Client: What is the target, and where does the binder sit?

Consultant: It is a DUF177 domain-containing protein from Arcobacter sp. FWKO B, possibly just one domain of it. The site spans helices, strands and loops, mixing acidic side chains with aromatic and aliphatic ones.

Client: The target sequence is: MQIEFKKVPFNKKNFQIDYNLVKFEGTFCKMSQELAKIEATISGKLNIICSRCGKNIDLDINESIELLVSDGVYTPDNESDIDVIEVYGGSIDFEEILNSELESIQSDYHICDECVNDNQVLEKEF

The starting design, an 83-residue minibinder, is: NKKILNRLYHKFKAKIDFELRPIRKQARRAENRYKYFAQNGSKKQIKEAFKEYIEVLKEYQKLEKEKFDAMYKKLREIKKLLQ

Predicted complex (target, then binder):
Amino acid sequence: MQIEFKKVPFNKKNFQIDYNLVKFEGTFCKMSQELAKIEATISGKLNIICSRCGKNIDLDINESIELLVSDGVYTPDNESDIDVIEVYGGSIDFEEILNSELESIQSDYHICDECVNDNQVLEKEF
Amino acid sequence: NKKILNRLYHKFKAKIDFELRPIRKQARRAENRYKYFAQNGSKKQIKEAFKEYIEVLKEYQKLEKEKFDAMYKKLREIKKLLQ
Repeated sequence: MQIEFKKVPFNKKNFQIDYNLVKFEGTFCKMSQELAKIEATISGKLNIICSRCGKNIDLDINESIELLVSDGVYTPDNESDIDVIEVYGGSIDFEEILNSELESIQSDYHICDECVNDNQVLEKEF
Repeated sequence: NKKILNRLYHKFKAKIDFELRPIRKQARRAENRYKYFAQNGSKKQIKEAFKEYIEVLKEYQKLEKEKFDAMYKKLREIKKLLQ
């Protein structure tokens, strides 16, 4: 799903994207001519790889996100903790945002139960 | 007990990586801006985007070091209490 930034409405509009076993759903609206807001949930199942041994792990995810989308370079004038994404093509691509968020989750440290119980890690770490 | 310390290590590391996710996202966004301007920008835009990218990387490295150093200190203290 893709929408031109100039066509984003000021009143909240619902969206839902299903990708494999993951659902990305919530609302979006324009905050100003150059800024949009996304409030959404990413939920479902994500197959990841153990950070230690490479075994497949099925991860259940349910994460709330709040994003600002800037049409071009964003010059911050506040100290808000809200995450800001810059887009340079004049459009918001919701699948691209979803993929970026999933990549962030997959990059976190995840280990399987077998590696949690492996004492060899302790001897090398301390 | 080695099994307990191993479980704590992985739990603490997972928590730290989760806490570092925002700065990792910031670094990726700065990298994407730099890549865009490297292909499409003026020499000034390229220089500024690269500078901001390097500054975010330095901040990420500093924060990562601080969090892991504190984690290892805590684990060494717990190891002493378990002995």

What are your answers based on?

Consultant: All structures and outcomes here are computed, with designs judged at their predicted interface, and none is measured. Each variant is built on and compared with the best design so far, the incumbent.

Client: In the binder's first helix, Arg7 grazes target Val116 and Asn117, while Ala30 has no stable contact. Will p.Arg7Lys + p.Ala30Arg let the binder engage more strongly?

Consultant: Yes, more strongly in the prediction, making this the incumbent. Neither position changes its contacts, so the cause is unclear. Elsewhere, binder Arg33 trades contact with target Tyr88 for a hydrogen bond to Tyr74's backbone, and binder Lys2 and Lys79 reach Asn119 and Phe126, respectively.

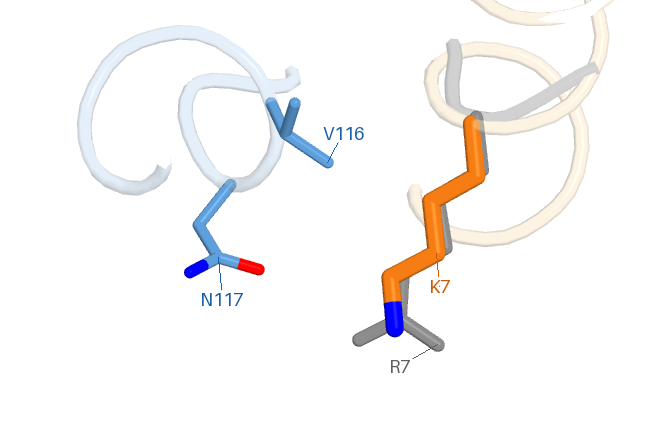
Position 7 in p.Arg7Lys beside Val116 and Asn117, with the old side chain gray, the new one orange and target residues blue. Each close-up shows one of several predicted models, with close polar atoms joined by dashes; the discussion ignores those that don't recur across predictions.

Client: Binder Leu5 skims target Leu122, and Arg76, in the second helix, rests on Phe126. How does p.Leu5Ile + p.Arg76Gln stack up?

Consultant: Roughly level in predicted binding, so the incumbent stays. Both new residues meet Phe126, but binder Lys79 leaves it and Lys2 loses a salt bridge to target Glu123. Gains and losses may cancel.

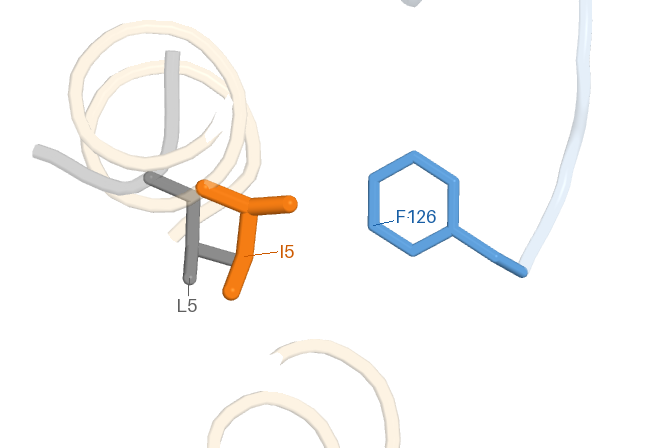
The p.Leu5Ile substitution with target Phe126.

Client: Binder Arg21 forms salt bridges with target Glu63 and Asp108 and lies against Ser104 and Ile105. What would you expect from p.Arg21Ala?

Consultant: Probably much weaker binding. The variant cannot be placed reliably on the target, presumably because alanine offers neither the charge nor the reach for those contacts.

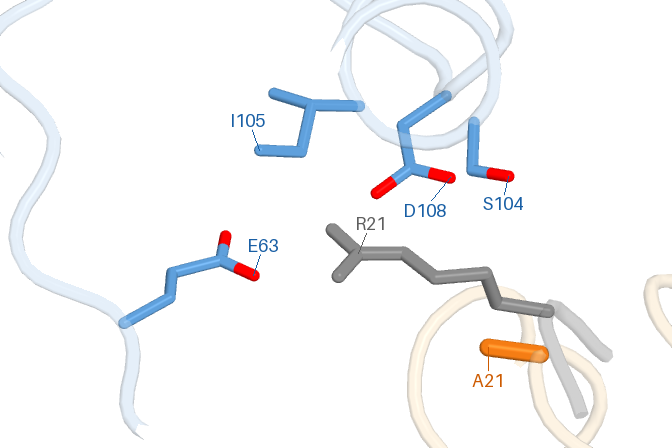
The p.Arg21Ala variant overlaid on the earlier pose, with target Glu63, Ser104, Ile105 and Asp108.

Client: Binder Arg30 has no lasting target partner. Will p.Arg30Glu tighten engagement?

Consultant: No, predicted binding is far weaker, with no dependable pose. Direct contacts don't explain this, but charge acts at a distance, and the acidic target may repel glutamate.

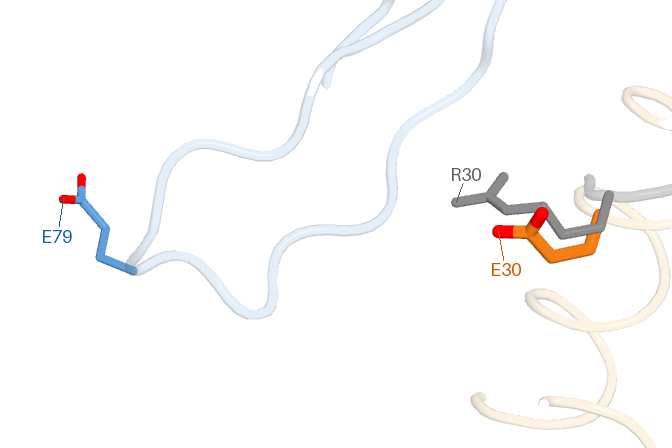
The p.Arg30Glu substitution with target Glu79.

Client: Binder Lys7 brushes Val116 and Asn117; Arg33 bonds to Tyr74's backbone and pairs with Glu86. How does p.Lys7Met + p.Arg33Gln compare?

Consultant: Far behind, as modelled. Met7 only skims Val116, and Gln33 only skims Val73, Glu86 and Tyr88. Losing Arg33's bonds is a plausible cause, though the substitutions aren't separated.

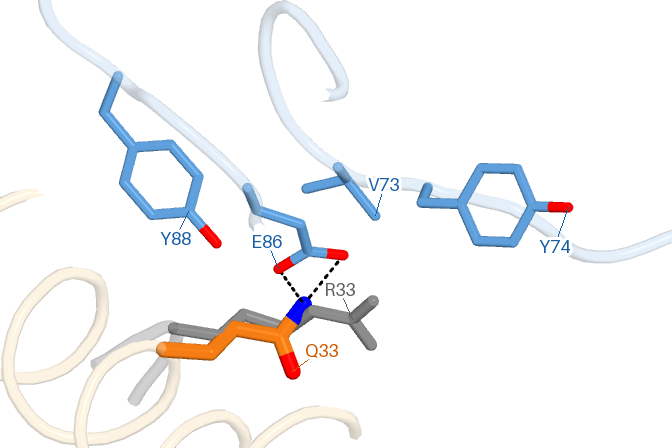
The p.Arg33Gln substitution with target Val73, Tyr74, Glu86 and Tyr88.

Client: Binder Asp17 leans on target Tyr109 and hydrogen-bonds to its backbone. What should p.Asp17Met do to binding?

Consultant: Probably strengthen it greatly, and this becomes the incumbent. Met17 gives up the hydrogen bond but nestles against both Asp108 and Tyr109, while binder Arg24 gains a hydrogen bond to Ser107. Methionine likely suits the aromatic ring and removes a negative charge beside Asp108.

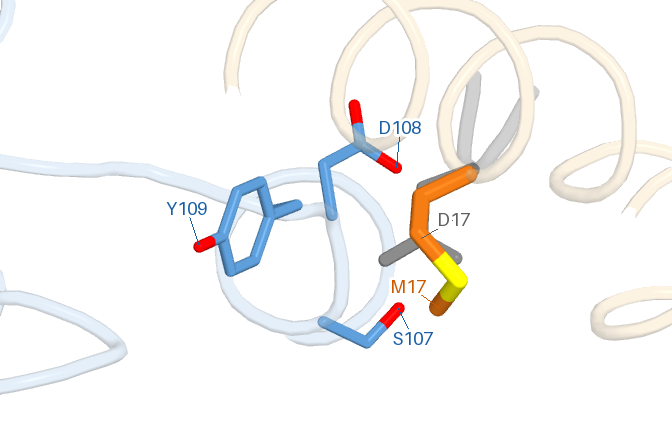
The p.Asp17Met substitution with target Ser107, Asp108 and Tyr109.

Client: Binder Lys13 lies against Tyr109, and Lys79 hydrogen-bonds to Phe126's backbone. Will p.Lys13Leu + p.Lys79Arg engage more strongly?

Consultant: No, about as strongly by prediction, so neither is kept. Leu13 still meets Tyr109, perhaps substituting for lysine's hydrocarbon stem. Arg79 retains the bond and adds packing against Phe126.

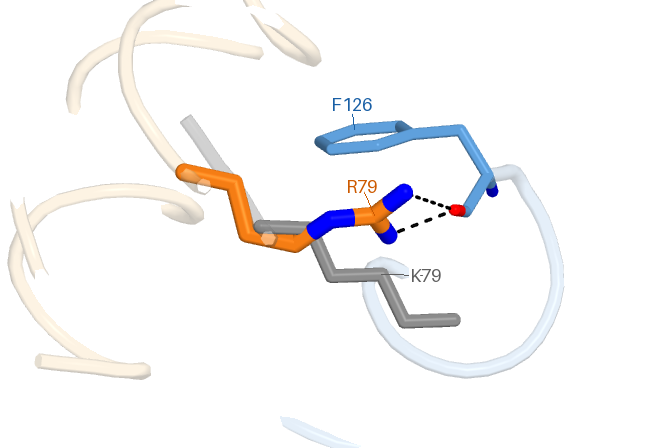
The p.Lys79Arg substitution with target Phe126.

Client: Binder Lys3 just reaches target Asn119. Where does p.Lys3Gln stand against the incumbent?

Consultant: Roughly level in the model, and it isn't adopted. Gln3 brushes Asn117 and Asn119, suggesting a peripheral position. A new hydrogen bond from binder Arg29 to Ser100 brings no evident advantage.

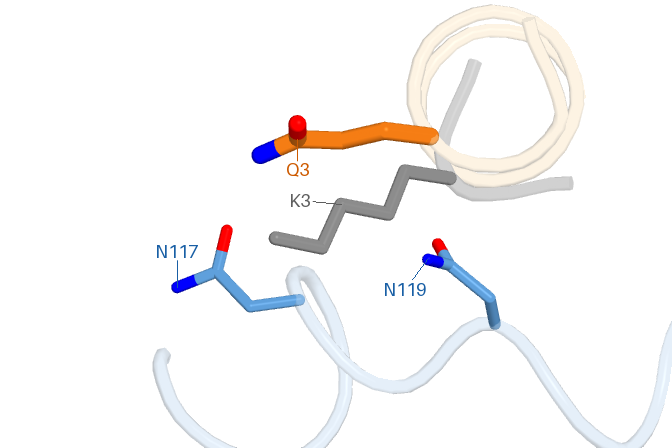
The p.Lys3Gln substitution with target Asn117 and Asn119.

Client: Binder Asn32 lightly touches target Tyr88. What effect would you expect from p.Asn32Asp?

Consultant: Probably a large loss of affinity. The binder adopts another pose, where Asp32 has no stable partner. The side chain's shape hardly changes, so its negative charge is the likely trouble.

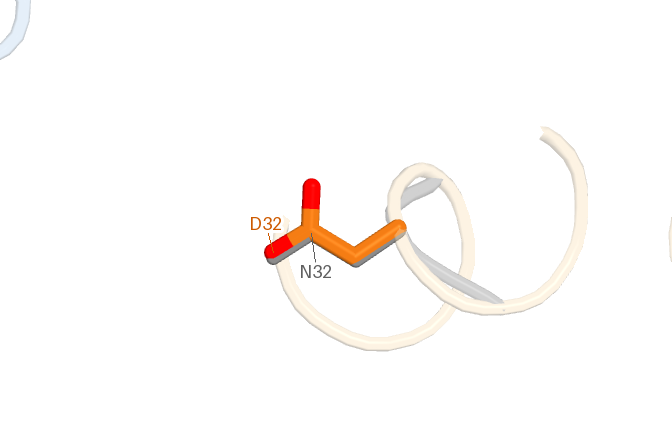
The p.Asn32Asp substitution, with the earlier binder overlaid on the variant's pose.

Client: Binder Asn6 hydrogen-bonds to the backbones of Val116 and Asp118 and contacts Leu122. Will p.Asn6Asp give a firmer hold?

Consultant: No, a much weaker one is predicted, with the binder repositioned and Asp6 unengaged. Asparagine's amide can donate hydrogen bonds to backbone carbonyls and aspartate cannot, which may explain it, along with repulsion from Asp118.

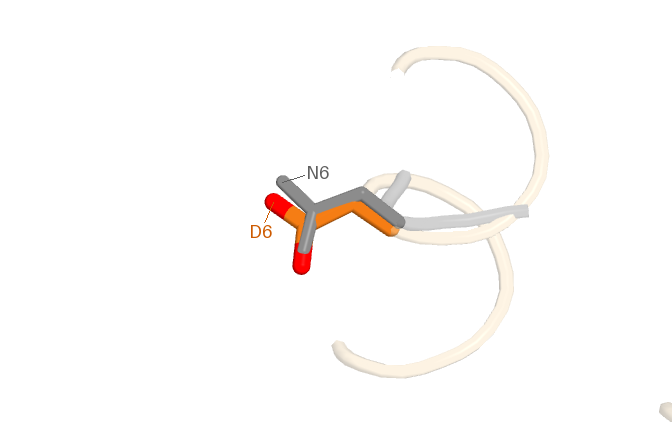
The p.Asn6Asp substitution, with the earlier binder superposed on the variant's pose.

Client: Binder Leu75 and Arg76 both press against target Phe126. How does p.Leu75Tyr + p.Arg76Phe stack up?

Consultant: Far behind in computed binding. The pose changes, and neither ring keeps a target contact. The rings may be too bulky here, and a positive charge also disappears; neither substitution can be singled out.

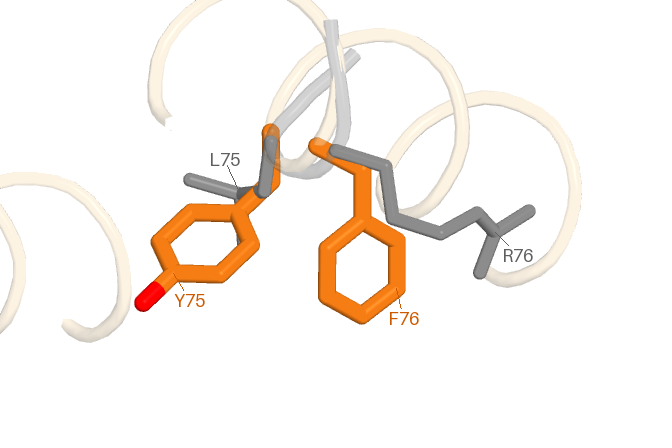
The p.Leu75Tyr + p.Arg76Phe pair, with the earlier binder overlaid on the variant's pose.

Client: Binder Lys3 grazes Asn119, and Phe18 grazes Asp108. What might p.Lys3Tyr + p.Phe18Tyr do to affinity?

Consultant: Probably nothing, so the incumbent stands. Tyr3 settles against Asn119, and Tyr18 brushes Glu63 and Asp108. These contacts seem too marginal to matter.

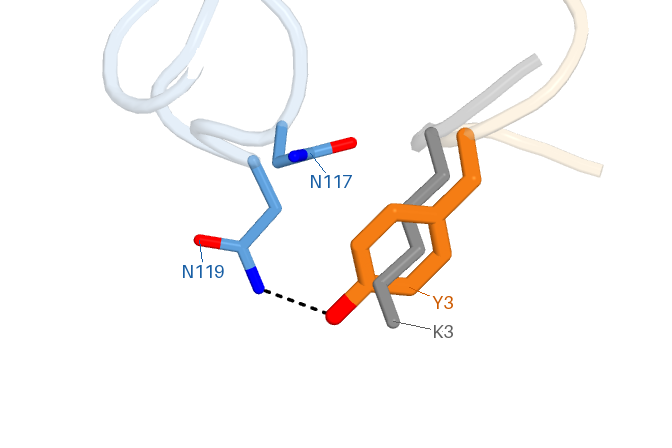
The p.Lys3Tyr substitution with target Asn117 and Asn119.

Client: Binder Ala14 sits against Tyr109; Arg29 forms salt bridges with Asp83 and Glu101 and covers Ile85. Will p.Ala14Gln + p.Arg29Asn engage more strongly?

Consultant: No, less strongly, the model says. Gln14 only skims Tyr109, Asn29 only skims Val84 and Ile85, and binder Arg24 loses its bond to Ser107. The missing salt bridges probably matter, but glutamine may also fit poorly in alanine's place.

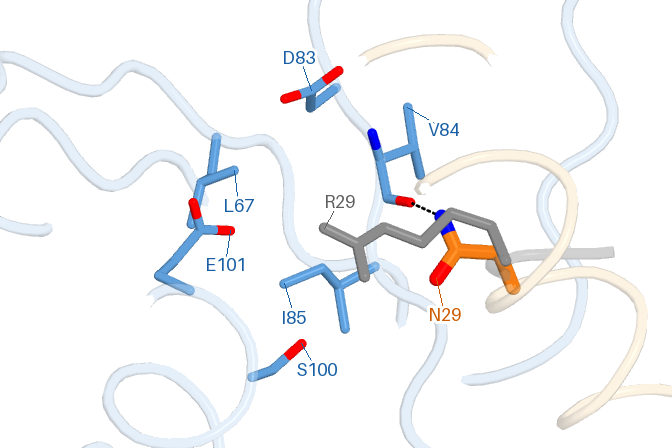
The p.Arg29Asn substitution with target Leu67, Asp83, Val84, Ile85, Ser100 and Glu101.

Client: Binder Lys13 contacts Tyr109, and Arg33 holds Glu86 and Tyr74's backbone. How does p.Lys13Asn + p.Arg33Glu compare?

Consultant: Far behind in predicted affinity. In a different pose, Asn13 grazes Glu86 and Glu33 has no regular partner. Repulsion between Glu33 and target Glu86 could be responsible, consistent with the earlier setback on replacing Arg33, though both variants carry another substitution.

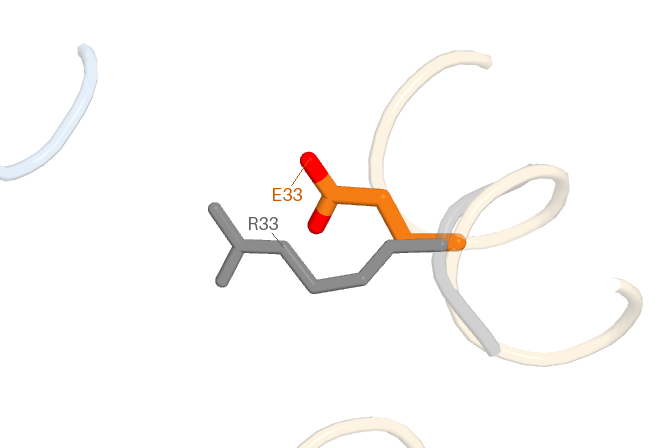
The p.Arg33Glu substitution, with the earlier binder superposed on the variant's pose.

Client: Binder Tyr72 rests against target Phe126. What do you expect of p.Tyr72Phe?

Consultant: Probably no change in binding, and it isn't kept. Phe72 preserves the contact, so the hydroxyl looks dispensable. Binder Arg28 also gains a salt bridge to Glu103, without apparent benefit.

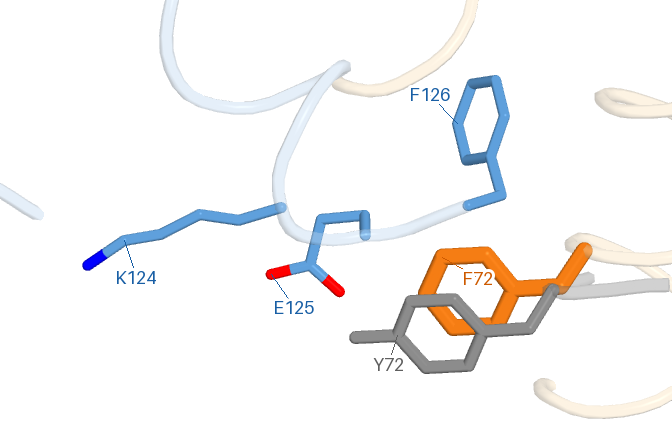
The p.Tyr72Phe substitution with target Lys124, Glu125 and Phe126.

Client: Binder Gln26 has no consistent target contact. Will p.Gln26Lys strengthen engagement?

Consultant: No, predicted binding is about the same, and the incumbent remains. Lys26 finds no partner either, although binder Tyr9 reaches Phe126 and Arg29 bonds to Ser100. Extra positive charge apparently doesn't help everywhere.

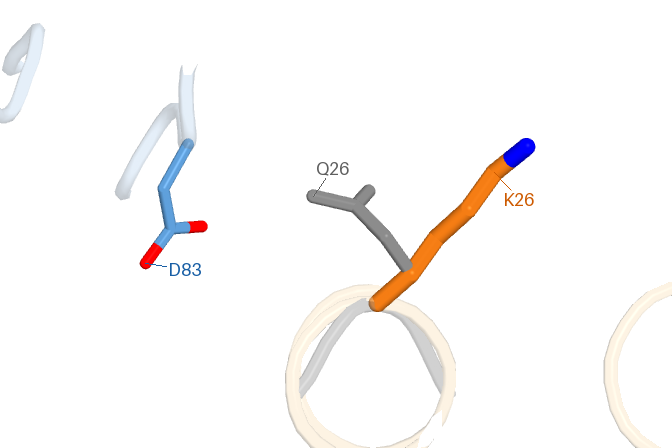
The p.Gln26Lys substitution with target Asp83.

Client: Binder Arg21 links Glu63 and Asp108 while lying over Ser104 and Ile105. How does p.Arg21Lys fare?

Consultant: Far behind, by prediction. Lys21 keeps Asp108 and Ser104 but loses Glu63 and Ile105, and binder His10, Met17 and Arg24 also shed contacts. Charge alone seems insufficient: arginine's broad guanidinium group probably spans the acids as neither lysine nor alanine can.

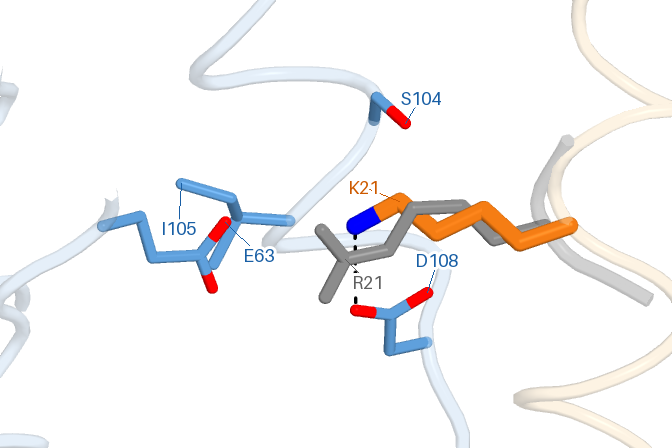
The p.Arg21Lys substitution with target Glu63, Ser104, Ile105 and Asp108.

Client: In the incumbent, binder Lys7 lies against target Val116. What would p.Lys7Arg do to binding?

Consultant: Probably nothing, so lysine stays. Arg7 hydrogen-bonds to Asn117 instead. This reversion hints that Arg30 supplied the first variant's gain, although Met17 has arrived since.

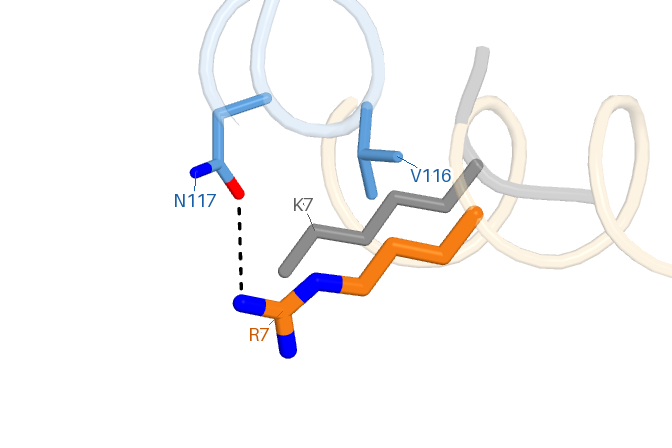
The p.Lys7Arg substitution with target Val116 and Asn117.

Client: Which design is best overall?

Consultant: The one carrying p.Arg7Lys + p.Asp17Met + p.Ala30Arg, predicted to bind far better than the start, with a confidently modelled interface.

Its sequence is: NKKILNKLYHKFKAKIMFELRPIRKQARRRENRYKYFAQNGSKKQIKEAFKEYIEVLKEYQKLEKEKFDAMYKKLREIKKLLQ

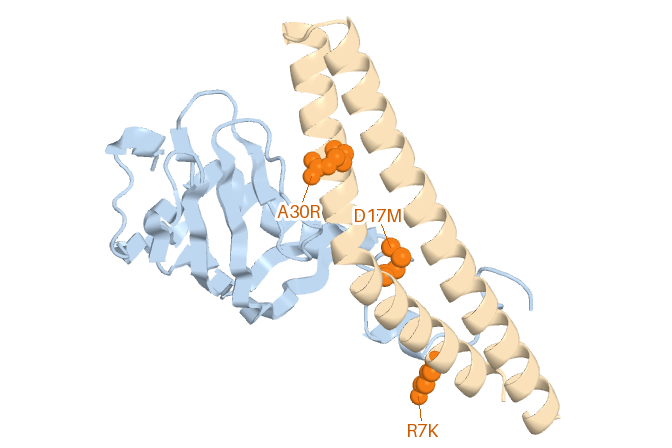
The final complex, with the target pale blue, the binder pale orange and side chains differing from the start as orange spheres.

Client: What does this target want from a binder?

Consultant: The predictions favor a first helix that presents basic residues to the target's acids. The clearest requirement is arginine at binder position 21, between target Glu63 and Asp108. Binder Arg24, Lys25, Arg29 and Arg33 extend that network, though support for the last two comes from paired substitutions, and the first two go untested. Arg30 appears useful even without direct contact.

They also favor methionine over aspartate at binder position 17, joining His10, Lys13 and Ala14 around target Tyr109, and asparagine at 6 for bonding to the target's backbone. On the second helix, an aromatic residue at 72 and Leu75 meet target Phe126. Binder positions 3, 7 and 26 tolerate some variation.

For predicted affinity, avoid acidic residues at binder positions 6, 17, 30, 32 and probably 33, shorter side chains at 21, and bulky rings at 75 and 76 together.